# Reading a nanobody interface, swap by swap

Our target is an Apple domain-containing protein from the coral Pocillopora, possibly just one domain of it: MFYWFFFLDQCRILAFPSTLFFVGERLINHTIANISVIDRELCEYRCYLLHNCVSVNFYFGQNGAEAHNCELNNSTSKEHERDLVKAASYAYHGTNVRAIAYQCQFFGV

Our starting binder is this nanobody: DVQLQASGGGSVQAGGSLRLSCVASQNISSLNGMGWYRQVPGSQRERVALIDGPYIKYAGSVEGRFTISRDNAKNSIYLQMNNLKPEDSAVYYCRAALSSSYWGQGTQVTVSS

Every structure and binding effect here is inferred by computation, and none is observed. Numbering is sequential along each chain and follows no antibody scheme.

The site includes a target helix carrying E41, L42, Y45 and R46, the stretch from I35 to D39, a loop from G64 to A67, and N69 on a strand. At the start, the binder's CDR2 lies against the helix, framework R47 pairs with target D39 and E41, and CDR1 and CDR3 meet around target S36.

## 1. L31→F

There is reason to expect that L31→F, in CDR1, strengthens binding. The leucine only grazes target R46, whereas F31 hydrogen-bonds to it through the backbone. The ring itself makes no clear contact, so it may help by positioning the loop. This mutant becomes the running best.

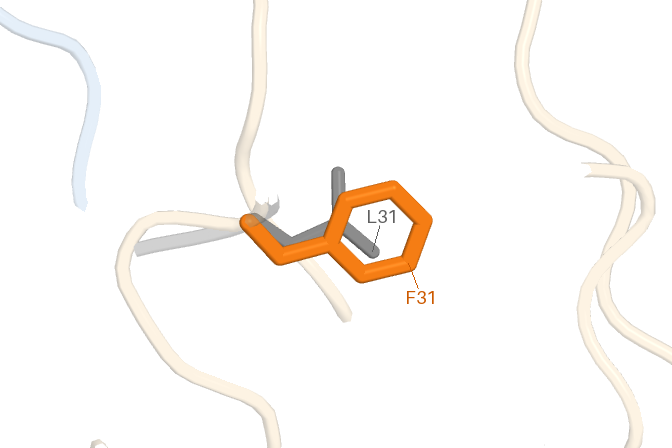
L31→F, with no target residue near enough to draw; in the close-ups, old side chains are gray, new ones orange and target residues blue. The close-ups each come from a single predicted structure, whose polar contacts are dashed; some don't hold up in repeat predictions, and the text doesn't count them.

## 2. K57→R

Applied to this binder, K57→R in CDR2 is predicted to be beneficial. Arginine keeps lysine's salt bridge to target E41 and also rests against that residue, perhaps because its broad, flat tip suits the glutamate. Binder Y55 gains packing with E41 too, while binder L50 loses it with target I38 and D39. We carry R57 forward.

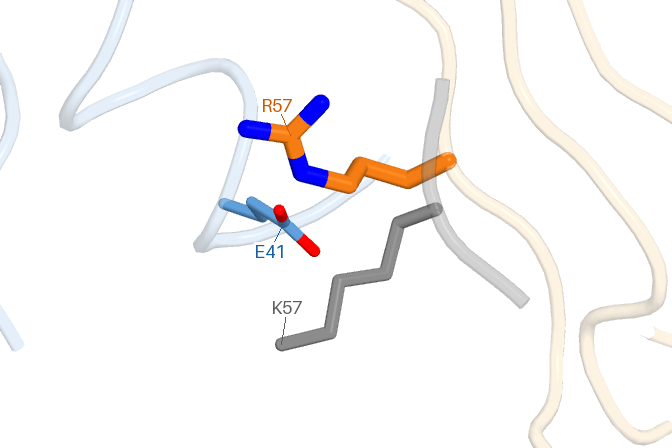
K57→R beside target E41.

## 3. S100→Y

With S100→Y, in CDR3, predicted affinity is about the same. Serine and tyrosine both sit against target A67, so the ring appears to find room but nothing more to grip. The running best keeps S100.

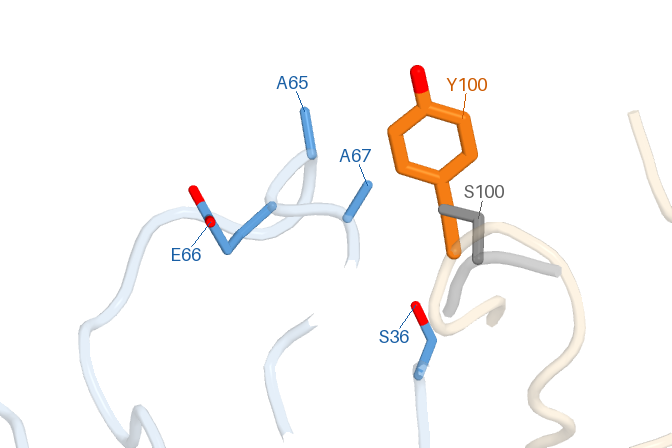
S100→Y with target S36, A65, E66 and A67.

## 4. R95→Q

Against the running best, the CDR3 mutant R95→Q is computed to bind worse. Arginine lies along target I38, hydrogen-bonds to its backbone and forms a salt bridge with target E66. Glutamine retains only the packing, probably because it is shorter and uncharged. R95 stays.

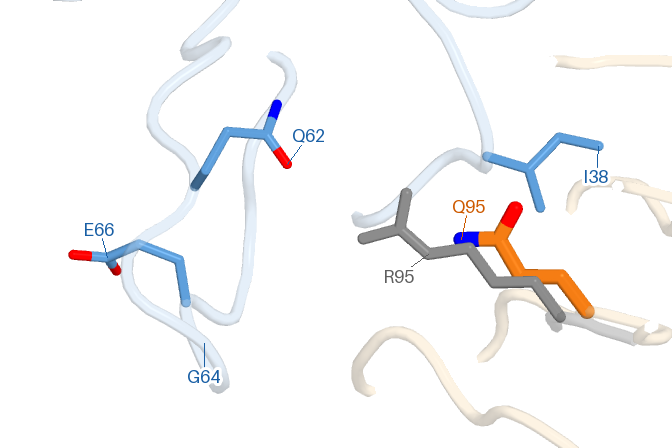
R95→Q with target I38, Q62, G64 and E66.

## 5. L50→E

Put L50→E into CDR2, and predicted binding drops sharply. The leucine nestles against target L42, but the mutant cannot be placed reliably on the target. A likely reason is that it brings a negative charge to a greasy patch flanked by the target's acidic D39 and E41. We keep L50.

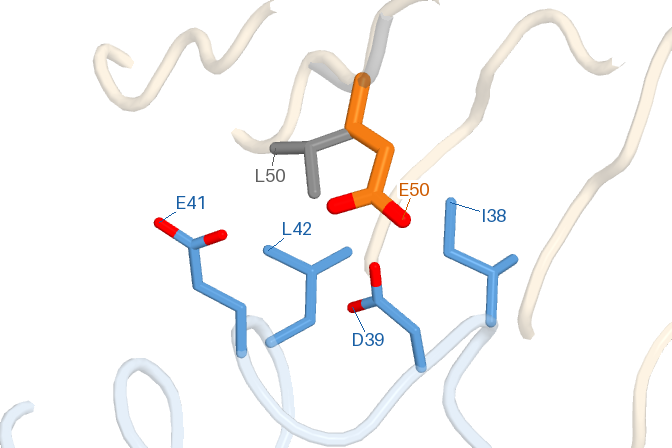
L50→E laid onto the earlier design's pose, with target I38, D39, E41 and L42.

## 6. S99→T

We can expect S99→T, in CDR3, to leave binding essentially unchanged. Both residues hydrogen-bond to target S36 through their backbone, which may be why an extra methyl group matters so little. The running best keeps S99.

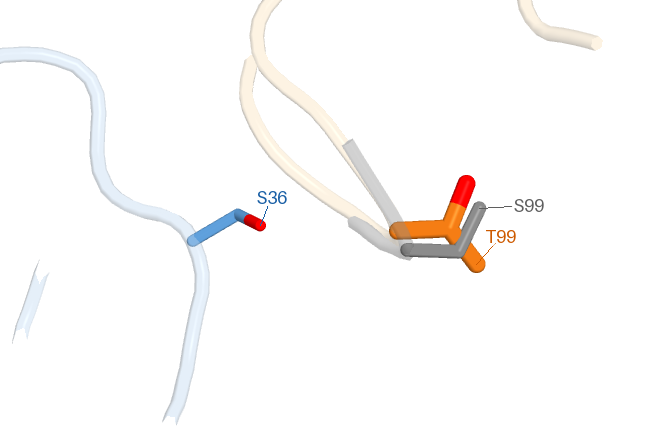
S99→T beside target S36.

## 7. F31→P and S100→T

Together, F31→P in CDR1 and S100→T in CDR3 are predicted to be detrimental. P31 loses the backbone hydrogen bond to target R46. T100 meets target A67 as serine does, and binder A97 gains contact with target I38. Proline's constrained backbone is a plausible culprit, since position 100 tolerates tyrosine, but neither swap is tested alone. We take neither forward.

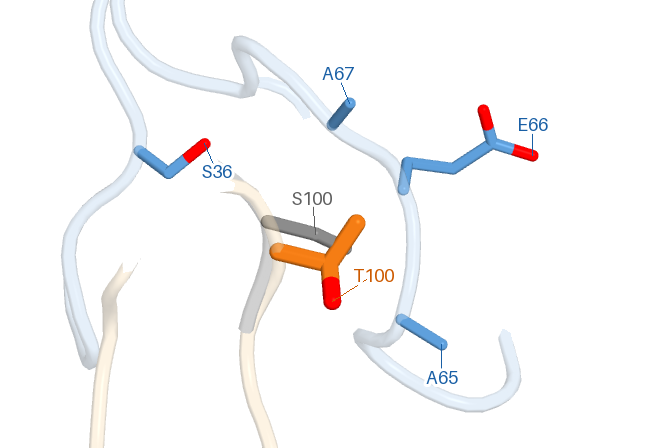
S100→T with target S36, A65, E66 and A67.

## 8. N32→D and G33→V

For the CDR1 double mutant N32→D and G33→V, predicted affinity falls steeply. In the running best, N32 hydrogen-bonds to target R46 and the backbone of target S36, while G33 lightly brushes target I38, L42 and R46. The mutant has no trustworthy binding geometry. Aspartate lacks the amide's hydrogen-bond donor, and valine may crowd the interface, but we cannot separate their effects. Both are dropped.

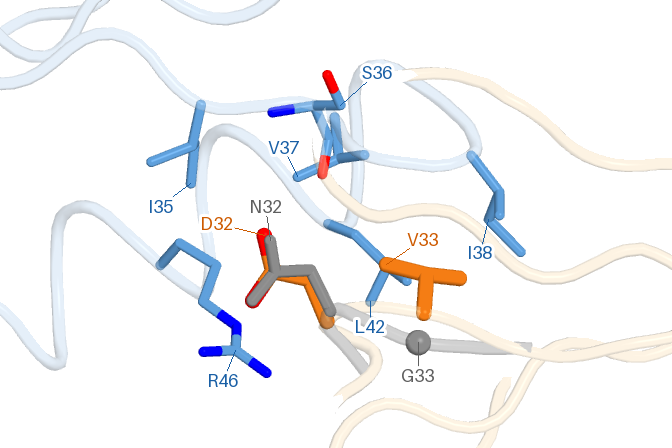
N32→D and G33→V laid onto the earlier design's pose, with target I35, S36, V37, I38, L42 and R46.

## 9. L98→D

Compared with the running best, L98→D in CDR3 is computed to bind far worse. Leucine only skims target S36, and D98 actually adds backbone hydrogen bonding to it. Elsewhere, though, binder F31 loses its bond to target R46, and binder S100 its contact with target A67. Replacing a hydrophobic side chain with a charged one may rearrange the loops, at a cost the local gain cannot cover. L98 stays.

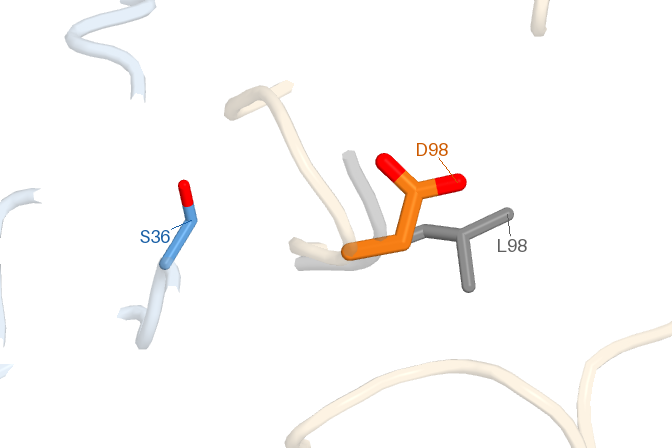
L98→D beside target S36.

## 10. N32→L and A97→G

With N32→L in CDR1 and A97→G in CDR3, predicted binding goes down. L32 leans on target I35 and R46 but loses asparagine's hydrogen bonds. A97 fits against target S36 and V37, whereas glycine only brushes S36 and I38. Either loss could contribute, and the running best is unchanged.

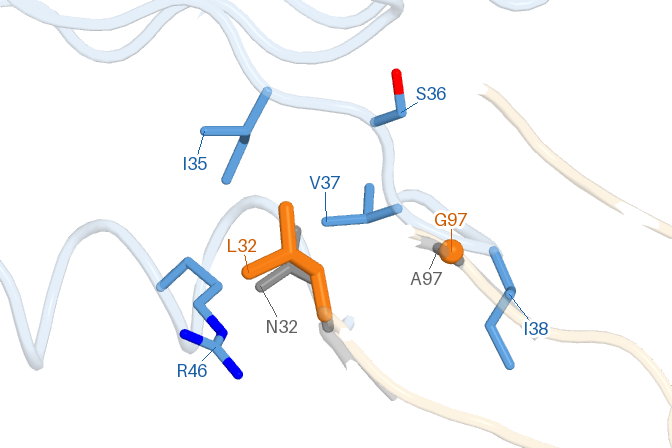
N32→L and A97→G with target I35, S36, V37, I38 and R46.

## 11. P54→Y and L98→T

There is reason to expect weaker binding from P54→Y in CDR2 combined with L98→T in CDR3. Proline makes glancing contact with target Y45, and the tyrosine finds no lasting partner. Position 98 is barely in reach of target S36 either way. These contacts do little to explain the decline, and we keep neither swap.

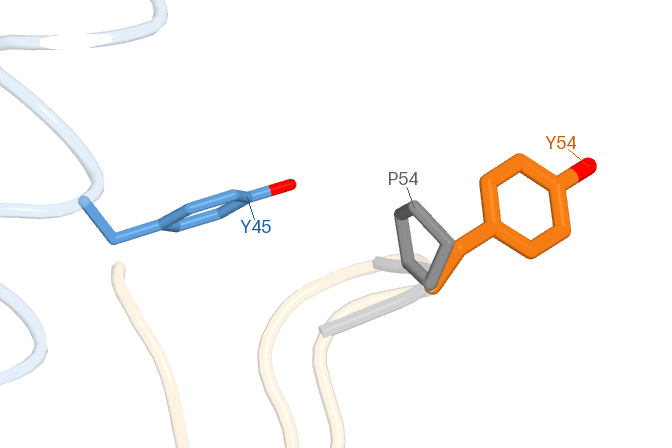
P54→Y beside target Y45.

## 12. R95→Y

In this binder, the CDR3 swap R95→Y is predicted to be highly detrimental. No dependable model of the complex emerges. Like glutamine, tyrosine lacks the charge that pairs with target E66, and its rigid ring may also fit poorly where arginine threads past target I38. Again R95 stays.

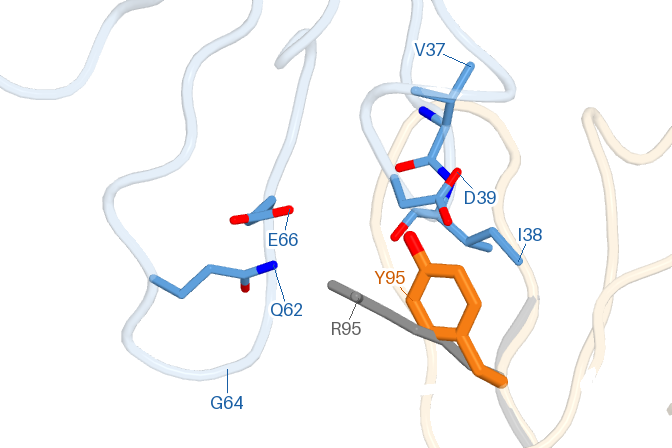
R95→Y laid onto the earlier design's pose, with target V37, I38, D39, Q62, G64 and E66.

## 13. N32→E

The CDR1 mutant N32→E has lower predicted affinity. Glutamate stays against target R46, with a salt bridge and a backbone hydrogen bond. But the bond to the backbone of target S36 disappears, as does binder F31's bond to R46. Asparagine's ability to link S36 and R46 seems worth more than a charge pair, so we keep it.

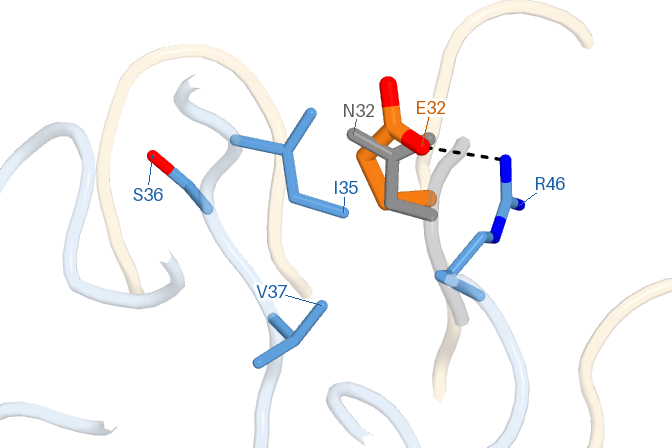
N32→E with target I35, S36, V37 and R46.

## 14. G35→M

Next to the running best, G35→M in CDR1 is computed to bind much worse. Glycine just reaches target I38, and with methionine the binder has no convincing placement. There is probably no room here for a long side chain. G35 stays.

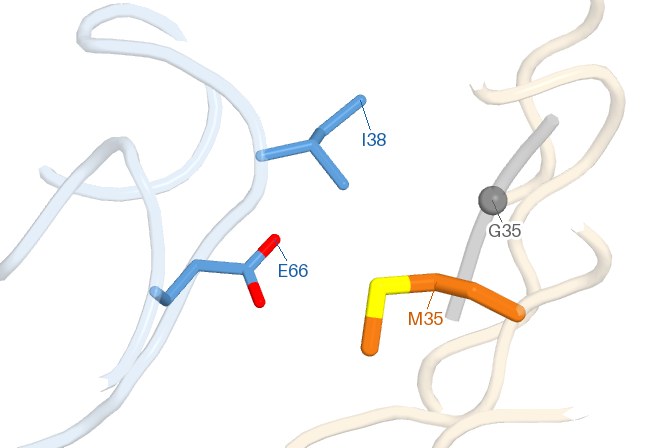
G35→M with target I38 and E66.

## 15. L98→F and S101→P

Make L98→F and S101→P together in CDR3, and predicted binding goes up. F98, like leucine, only skims target S36. P101 keeps serine's light contacts with target V37 and G64 to E66, and extends them to S36 and N69. Binder A97 also gains packing with target I38. Proline may steady the loop while phenylalanine keeps position 98 hydrophobic, though we cannot credit either alone. This mutant becomes the running best.

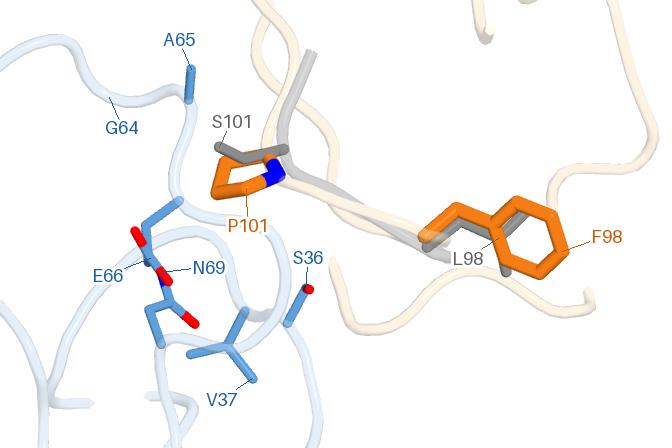
L98→F and S101→P with target S36, V37, G64, A65, E66 and N69.

## 16. A97→G

We have reason to expect that A97→G, by itself, weakens binding greatly. In CDR3 of the running best, alanine fits against target S36, V37 and I38; with glycine, the binder's position becomes uncertain. Losing the methyl group may leave a gap and loosen the loop. The milder decline in mutant 10 comes with L32 and a different CDR3, so the size of the effect may depend on context. We keep A97.

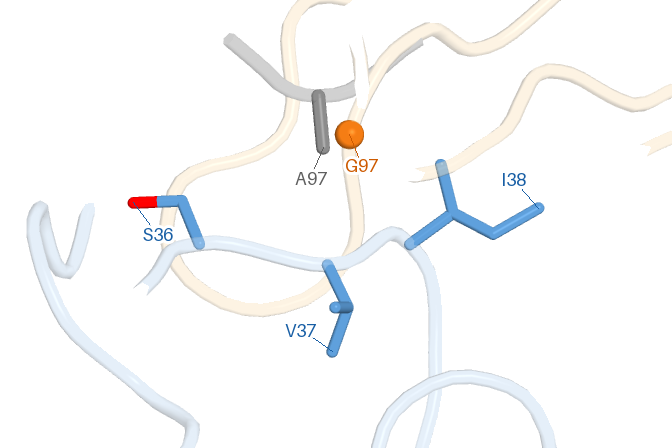
A97→G laid onto the earlier design's pose, with target S36, V37 and I38.

## 17. P101→F

Applied to CDR3, P101→F is predicted to be strongly detrimental. Phenylalanine presses against target S36, V37 and N69, which proline only brushes, and binder P54 gains contact with target Y45. Yet binder N32 loses its hydrogen bond to target R46, S99 its bond to target S36, and A97 its packing with target I38. The ring seems to push its neighbours out of place, in a spot that accommodates serine or proline. P101 stays.

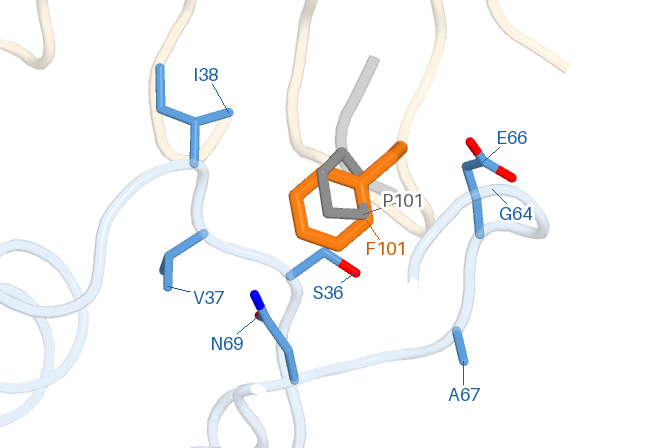
P101→F with target S36, V37, I38, G64, E66, A67 and N69.

## What this target wants

The best design overall is mutant 15, carrying L31→F, K57→R, L98→F and S101→P: DVQLQASGGGSVQAGGSLRLSCVASQNISSFNGMGWYRQVPGSQRERVALIDGPYIRYAGSVEGRFTISRDNAKNSIYLQMNNLKPEDSAVYYCRAAFSSPYWGQGTQVTVSS

It is predicted to bind far better than the start, with moderate confidence in the modelled interface.

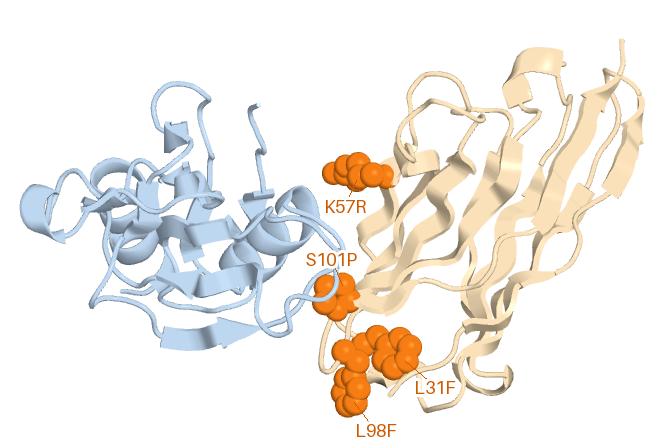
The whole final complex, with the target pale blue, the binder pale orange and side chains that differ from the start as orange spheres.

Along the target helix, the predictions favor matching the surface piece by piece. Binder R47 pairs with target D39 and E41, and arginine does better than lysine at binder position 57, opposite E41. Hydrophobic L50 covers target L42. Binder Y55 and D52 lie across L42 and Y45, with D52 also pairing with target R46, although R47, D52 and Y55 are never varied.

Around target S36 to I38, the predictions favor a close fit and backbone hydrogen bonds. Binder N32 links target S36 to R46, with F31 beside it. Small residues suit binder positions 35 and 97: glycine at the first, alanine at the second. Arginine is preferred at 95, reaching the backbone of target I38, though its salt bridge to E66 is not evident in the final model. F98 and P101 are favored as a pair, while 99 and 100 tolerate the swaps tried singly.

The predictions argue against acidic residues at binder positions 32, 50 and 98, bulk at 35 and 101, glycine at 97, and giving up R95. They also warn against judging a swap by its new contacts alone, because several mutants gain one locally while losing others across the interface.